Q: How does a binder grip a site made mostly of β-strands, where aromatic and aliphatic side chains lie among charged groups and backbone hydrogen-bonding sites? The target is a nuclear transport factor 2 family protein from an unclassified Colwellia, and the binder is a nanobody, numbered sequentially rather than by an antibody scheme.

Target: MAIYTPNAHVMSGDKKITSDNLAIKKYWTPNKESQWQLISYTVISEELIIEGNMASDIGYYTGDSQYQEGRKREFNGAYVIVWRKIDGVWLIHLDMWNSSK

Starting nanobody: QVQLVESGGGLVQPGGSLRLSCAASGFLDGAFAMAWFRQAPGKEREGVSWLLTRLDSPTYVDSVKDRFTISRHNANNTVYLQMNMLKPEDTAIYYCAAFYIGGGAVYPGGLVYWGQGTQVTVSS

Folding the sequences together gives this model.
Amino acid sequence: MAIYTPNAHVMSGDKKITSDNLAIKKYWTPNKESQWQLISYTVISEELIIEGNMASDIGYYTGDSQYQEGRKREFNGAYVIVWRKIDGVWLIHLDMWNSSK
Amino acid sequence: QVQLVESGGGLVQPGGSLRLSCAASGFLDGAFAMAWFRQAPGKEREGVSWLLTRLDSPTYVDSVKDRFTISRHNANNTVYLQMNMLKPEDTAIYYCAAFYIGGGAVYPGGLVYWGQGTQVTVSS
Repeated sequence: MAIYTPNAHVMSGDKKITSDNLAIKKYWTPNKESQWQLISYTVISEELIIEGNMASDIGYYTGDSQYQEGRKREFNGAYVIVWRKIDGVWLIHLDMWNSSK
Repeated sequence: QVQLVESGGGLVQPGGSLRLSCAASGFLDGAFAMAWFRQAPGKEREGVSWLLTRLDSPTYVDSVKDRFTISRHNANNTVYLQMNMLKPEDTAIYYCAAFYIGGGAVYPGGLVYWGQGTQVTVSS
């Protein structure tokens, strides 16, 4: 998976830093609860700083999902992404988020 | 709602070209990456090309570098994959994917939304 650096880190707010490529892939794989549909998703950038081969990207996300045609659930949170430029290509090196319940 | 619909696949001779499109509604402002994946018969789905939308940074796997070009058109929320100099080993179902940040959706961790795929067949 080439969207992340070879030694990338994912922090999902459960007190763990996930650096194993298979475990990172799991975070991008839909779970079996596929009855929820994404209705909207918006990113509100707070700050993007680019310094050489590294970038600091922070902001918020918000969206709505719907169970079939009935229940709606609003979700939101904050994110931090650290990018690294390797061989002329920007890749995600650190990907962290916190949900606001 | 977010929908990804691929189009532009088909049957083409070796050396030919195809342009795949991935039309998306309501998501390009929020996705961190748009990507093309492919799955050949009997093989695992593999990444082909991806575009990091925040930094407008395209990437390609070595087997398609210099033959394929990923691009997007923000006005119509469409991502393209221009495929040139096609080879029989490029035969696969091609999928568009959108990558979102946030563990608050129905998919804890990152959110990946896939299209249904479009068949590309390179055969003489």

A: It must cover nonpolar surface without stranding polar groups. All structures and binding outcomes here are computed predictions, not measurements. Each step makes replacements in the template, the best nanobody so far, and is compared with it.

Q: What comes of L55I, I101G and L111V together?

A: In CDR2, Leu55 lies against the target's Leu48, Trp83 and Trp90. In CDR3, Ile101 meets target Tyr79 and Ile81, and Leu111 meets Leu38. Predicted affinity holds steady, so the template stays. Ile55 trades Trp83 for Ile50, Val111 makes little contact, and Gly101 keeps the backbone hydrogen bond to target Tyr41, suggesting that isoleucine's bulk is dispensable there.

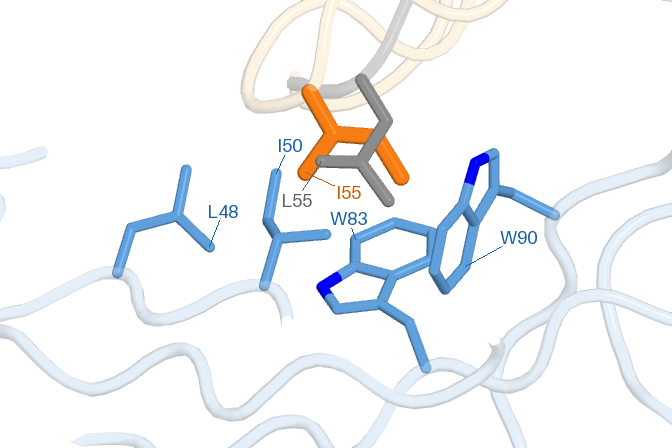
L55I beside target Leu48, Ile50, Trp83 and Trp90, with the old side chain gray, the new one orange and target residues blue. Throughout, dashed lines are the polar contacts of just the one model drawn; the text counts only contacts that most of the models share.

Q: And R54P, L55S, Y100W and G102P?

A: Arg54 forms a salt bridge with target Asp57 and a hydrogen bond with Ser45. Leu55 covers its nonpolar patch, Tyr100 rests on target Tyr41, and Gly102 grazes it. Predicted affinity falls, with no reliable pose. Two prolines may distort the loops, but no single replacement can be blamed.

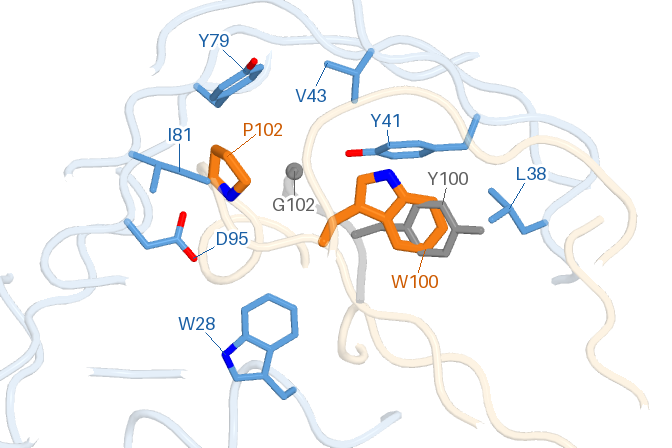
G102P and Y100W laid onto the earlier pose, near target Leu38, Tyr41 and Tyr79.

Q: What does Y107V do?

A: Tyr107 of CDR3 leans on target Pro30. Predicted affinity is essentially unchanged, and tyrosine stays. Valine meets target Trp36 instead, perhaps exchanging one modest contact for another.

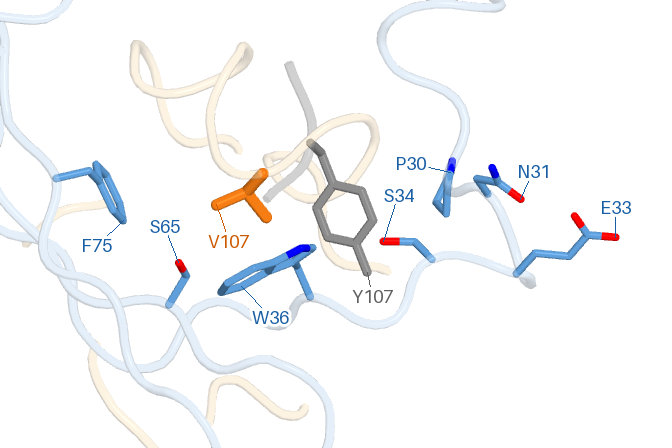
Y107V near target Pro30, Trp36 and Phe75.

Q: What about I101T?

A: Ile101 touches target Tyr79 and Ile81 and bonds to Tyr41 through its backbone. Predicted affinity rises, and this becomes the template. Threonine keeps the Tyr41 and Tyr79 contacts and adds a hydrogen bond to target Asp95. It is branched like isoleucine, but its hydroxyl probably suits a carboxylate set among aromatic rings.

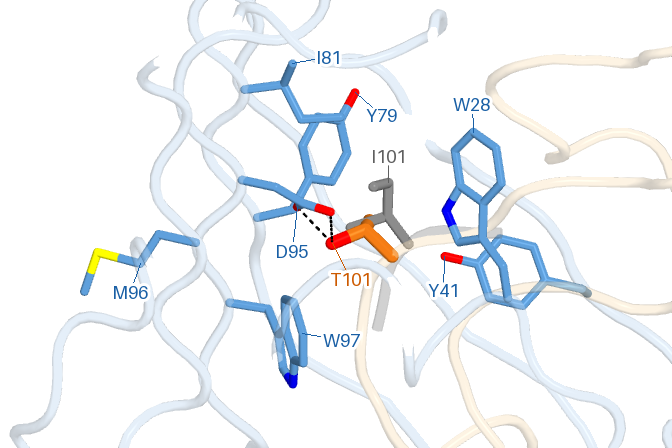
I101T among target Tyr41, Tyr79, Ile81 and Asp95.

Q: How do L28I, Y100E, G102E and L111Y fare?

A: Leu28 of CDR1 and Tyr100 both contact target Tyr41. Gly102 bonds through its backbone to target Tyr61, and Leu111 sits against Tyr27 and Trp97. There is a fall in predicted affinity, and no dependable pose emerges. Burying two glutamates among aromatics could be costly, though their effect is not isolated.

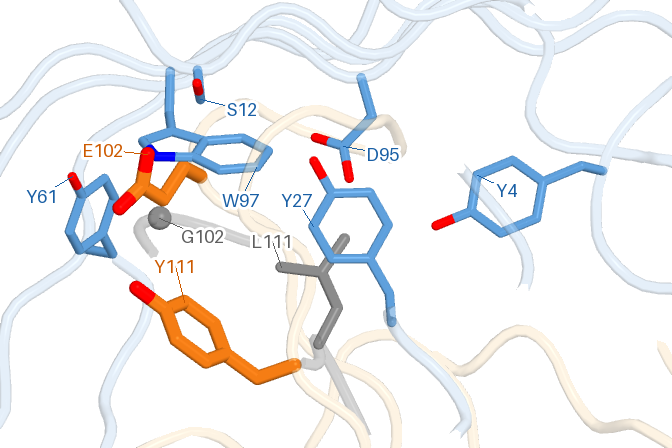
L111Y and G102E laid onto the earlier pose, near target Tyr27, Tyr61, Asp95 and Trp97.

Q: What happens with S57D?

A: The binder's Ser57, in CDR2, touches target Trp90. Predicted affinity stays level, and serine is retained. Aspartate adds a hydrogen bond to Trp90, which may only repay the cost of shedding water.

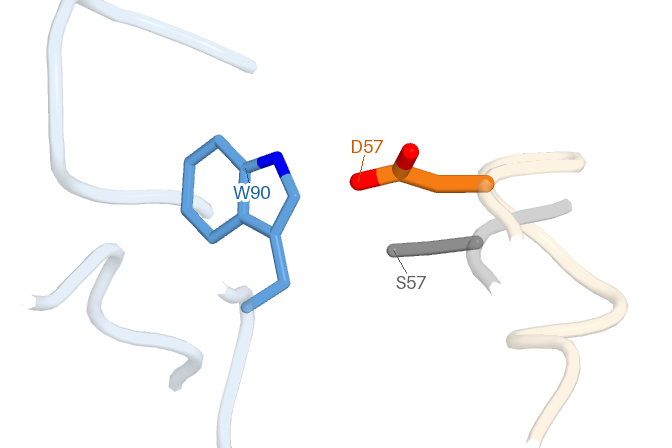
S57D beside target Trp90.

Q: And Y100P?

A: Tyr100 lies against target Leu38 and Tyr41. Here predicted affinity falls. Proline still reaches Tyr41, but the pose shifts and Thr101 loses its bond to target Asp95. The aromatic ring, or a less constrained backbone, probably helps position CDR3.

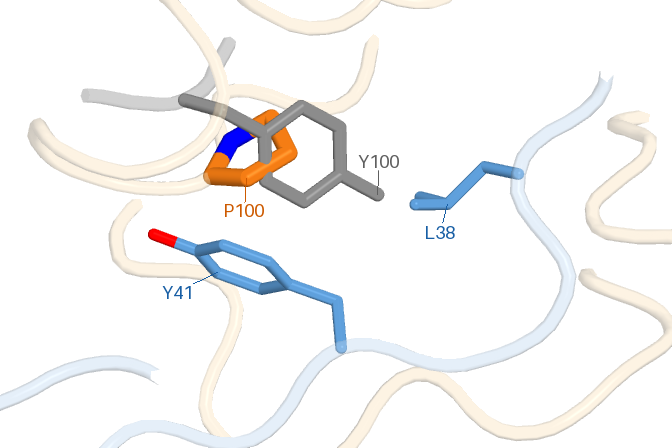
Y100P beside target Leu38 and Tyr41.

Q: What follows from D29Y, R54D and S57R?

A: Asp29 only brushes target Tyr41, Arg54 pairs with target Asp57, and Ser57 touches target Trp90. Predicted affinity falls sharply, leaving no trustworthy pose. An aspartate at 54 would face the target's own aspartate, so repulsion is one plausible contributor.

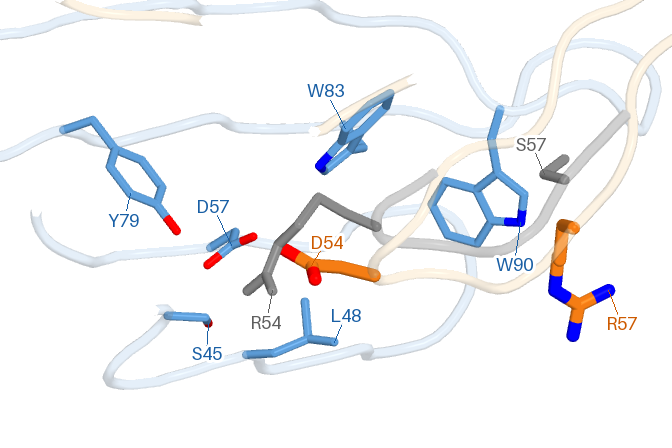
R54D and S57R near target Ser45, Asp57 and Trp90.

Q: What about S57F, Y100F and A105D?

A: Ser57 touches target Trp90, Tyr100 meets Leu38 and Tyr41, and Ala105 has no steady partner. Predicted affinity rises, and all three enter the template. Phe57 covers target Val89 and Trp90, Phe100 keeps a ring on Tyr41, and Asp105 hydrogen-bonds to Tyr61. Both the wider nonpolar cover and the new bond may help; the credit cannot be divided.

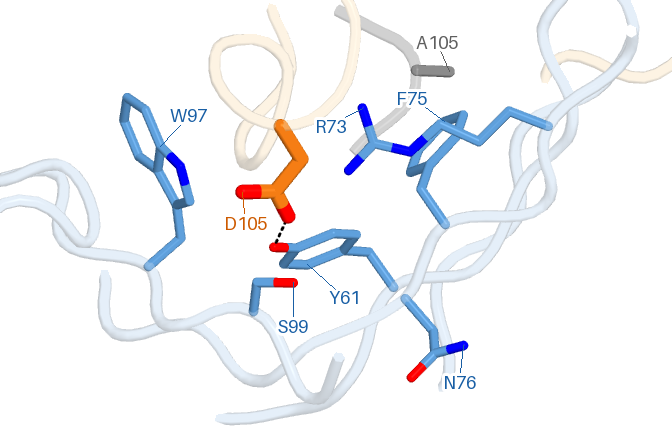
A105D, with the old binder laid onto the new pose, near target Tyr61, Arg73 and Ser99.

Q: What does F32W bring?

A: Phe32 of CDR1 nestles against target Tyr79, Ile81 and Trp83. The predicted affinity falls. Tryptophan reaches target Ile3 and Ile92 but leaves Tyr79, while the binder's Leu52 loses Ile3. The larger ring seems to displace existing packing.

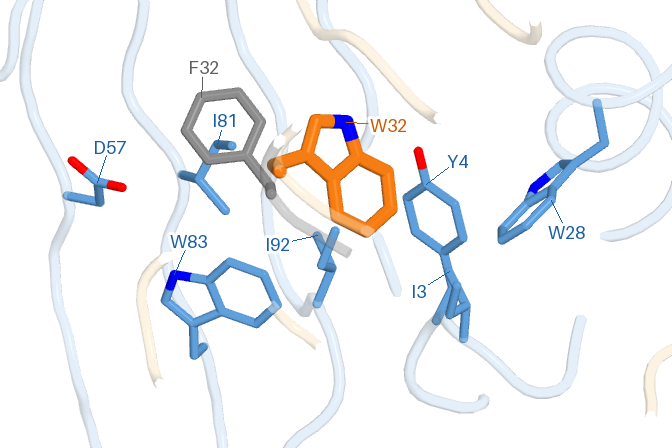
F32W among target Ile3, Ile81, Trp83 and Ile92.

Q: And T101Y?

A: Thr101 touches target Tyr79 and bonds to Tyr41 and Asp95. A large fall in predicted affinity results. Tyrosine keeps both bonds and touches more residues, but the binder's Phe27 and Asp29 lose their backbone bonds to target Tyr41. Accommodating the ring probably pulls CDR1 off that strand.

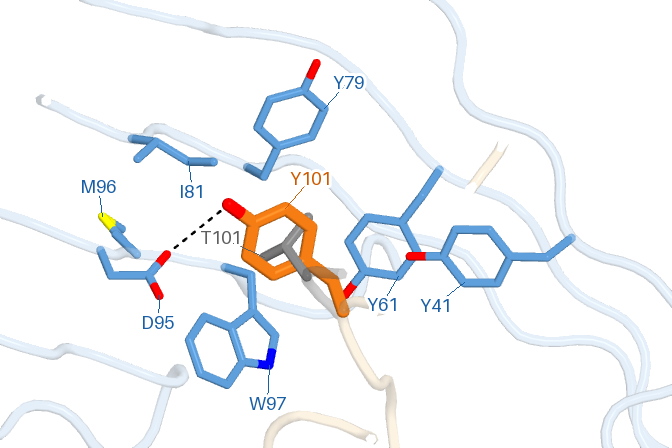
T101Y among target Tyr41, Tyr61, Tyr79, Asp95 and Trp97.

Q: What comes of L52V?

A: Leu52 of CDR2 contacts target Ile3, Trp83 and Trp90. Predicted affinity hardly moves, and leucine stays. Valine keeps only Trp83, so the other contacts may matter little.

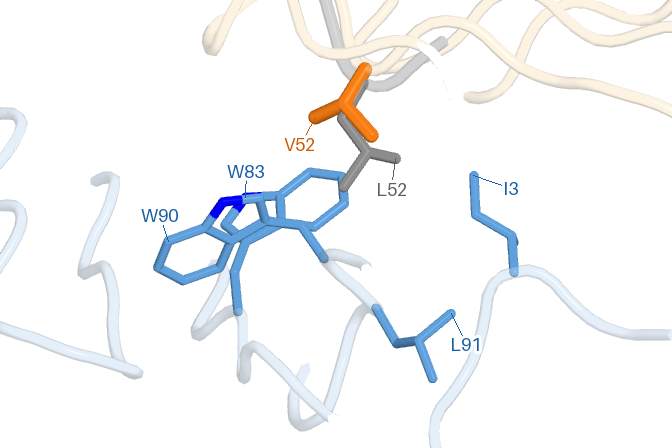
L52V near target Ile3, Trp83 and Trp90.

Q: How about D29N, F32Q and G109S?

A: Asp29 makes backbone bonds with target Tyr41 and Val43, Phe32 fills its nonpolar niche, and Gly109 skims target Tyr27. Predicted affinity falls. Asn29 has no steady contact, Gln32 keeps only Ile81, and Ser109 remains marginal. Altered strand pairing and the missing ring could each be responsible.

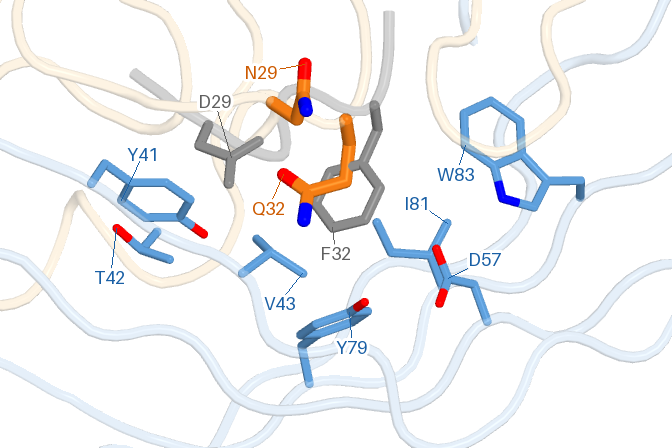
F32Q and D29N near target Tyr41, Val43, Ile81 and Trp83.

Q: What do L28P, R54H and G102M do?

A: Leu28 rests on target Tyr41, Arg54 bonds to Ser45 and Asp57, and Gly102 grazes Tyr61 and Trp97. Predicted affinity falls steeply. His54 still hydrogen-bonds to target Asp57 and Met102 gains aromatic neighbours, but Pro28 nearly leaves Tyr41, and CDR1 loses its backbone bonds there. Proline or methionine's bulk may disrupt that pairing.

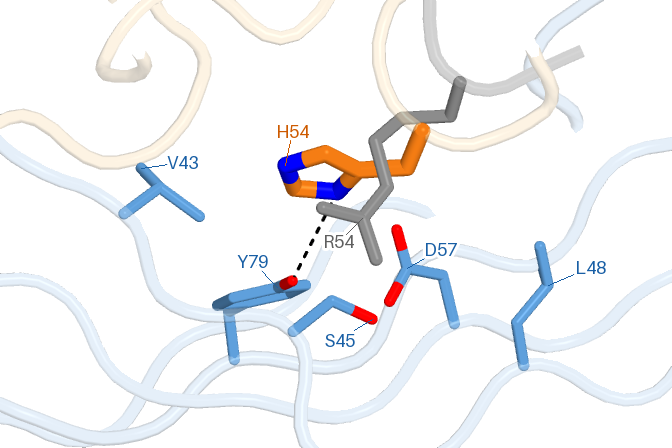
R54H near target Ser45, Leu48 and Asp57.

Q: And T101D, G102D and D105E?

A: Thr101 bonds to target Asp95, Gly102 makes little contact, and Asp105 bonds to target Tyr61. Together they make predicted affinity fall. Asp102 bonds to Tyr61 and Glu105 forms a salt bridge with target Arg73, but Asp101 puts a negative charge beside Asp95. That repulsion, along with lost CDR1 backbone bonds, may outweigh the gains.

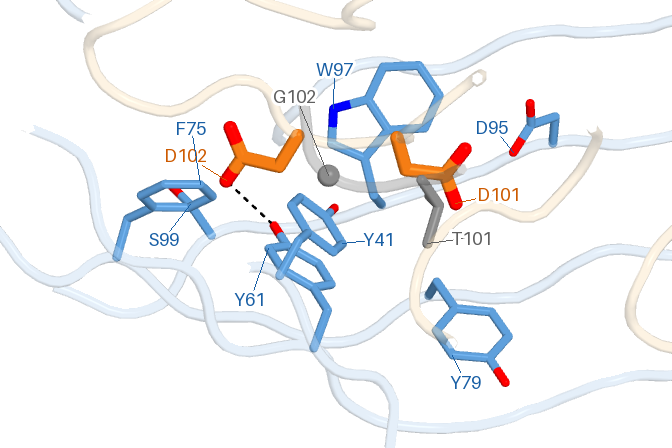
T101D and G102D near target Tyr41, Tyr61, Asp95 and Trp97.

Q: What about G30K, L52H, L55P and G109V?

A: Both glycines barely reach the target, while Leu52 and Leu55 share its Trp83 and Trp90. Predicted affinity falls a long way. The pose shifts: His52 keeps only Trp83, Pro55 just brushes Leu48, Lys30 stays marginal, and Val109 meets Tyr27. Uncovering the nonpolar patch is a likely contributor.

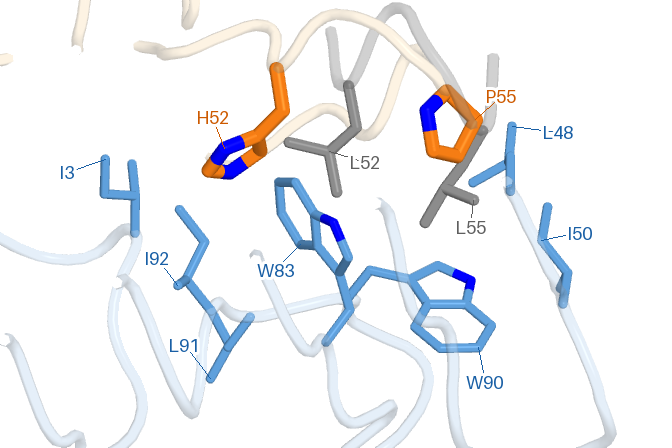
L52H and L55P near target Leu48, Ile50, Trp83 and Trp90.

Q: How do R54L, L55M, V106N and Y107L fare?

A: Arg54 bonds to target Ser45 and Asp57, and Leu55 covers Ile50, Trp83 and Trp90. Val106 touches target Trp36, Ser65 and Phe75, and Tyr107 touches Trp36. Predicted affinity rises, giving a new template. Leu54 lies against target Ser45, Leu48 and Asp57, and Met55 against Leu48, Ile50 and Trp83. Asn106 hydrogen-bonds to Ser65, while Leu107 spans Trp36, Leu38 and Phe75. Better packing may compensate for the lost salt bridge, though no replacement is tested alone.

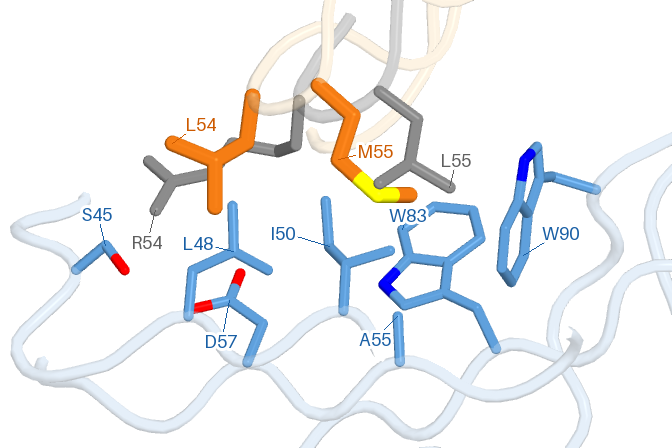
L55M and R54L among target Ser45, Leu48, Ile50, Asp57 and Trp83.

Q: What does D105L do?

A: In this template, Asp105 only skims target Ser99 and Lys101. Predicted affinity falls heavily. Leucine scarcely touches the target either, so direct contacts do not explain it. However, Asn106 loses target Trp36 and Ser65, hinting that aspartate supports the loop's shape.

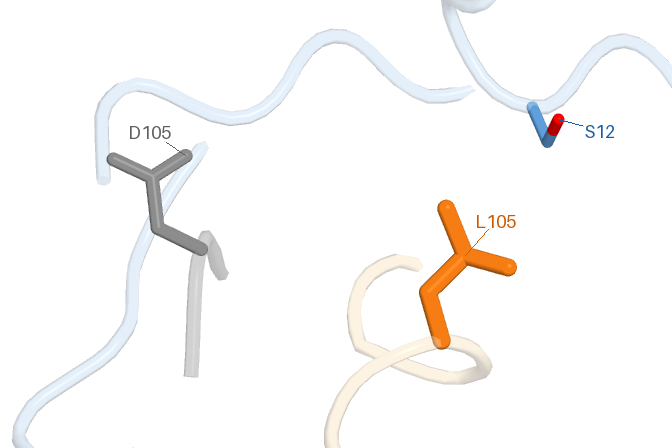
D105L, with the old binder laid onto the new pose, near target Ser12.

Q: Which design comes out best overall?

A: The one carrying R54L, L55M, S57F, Y100F, I101T, A105D, V106N and Y107L. Its predicted affinity is far above the start's, and its modelled interface is moderately confident.

Its sequence: QVQLVESGGGLVQPGGSLRLSCAASGFLDGAFAMAWFRQAPGKEREGVSWLLTLMDFPTYVDSVKDRFTISRHNANNTVYLQMNMLKPEDTAIYYCAAFFTGGGDNLPGGLVYWGQGTQVTVSS

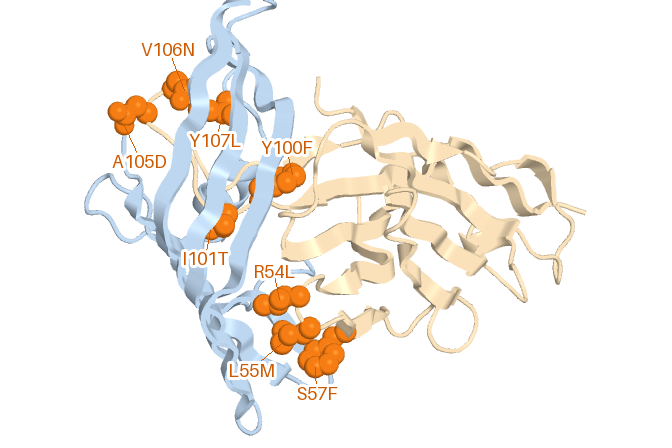
The whole final complex, with the target pale blue, the binder pale orange and side chains that differ from the start as orange spheres.

Q: What does this target want from a binder?

A: The predictions favor nonpolar side chains at binder positions 52, 54, 55 and 57, over the patch around target Leu48, Ile50, Trp83 and Trp90, and phenylalanine at 32, against Ile81 and Trp83. In CDR3 they favor phenylalanine or tyrosine at 100, on target Tyr41, and a small hydrogen-bond donor, threonine, at 101, facing Asp95. Glycines at 102 and 103 offer backbone bonds to target Tyr41 and Tyr61. Aspartate suits 105, with Asn106 and Leu107 beside target Trp36. Support for 54, 55, 106 and 107, and for both new phenylalanines, comes from combined replacements.

The predictions disfavor larger rings at 32 and 101, proline at 100 and leucine at 105. Less certainly, they argue against acids facing target Asp57 or Asp95, prolines elsewhere in the contacting loops, and any side chain at 102. Extra contacts seem to help only when the surrounding loops keep their fit.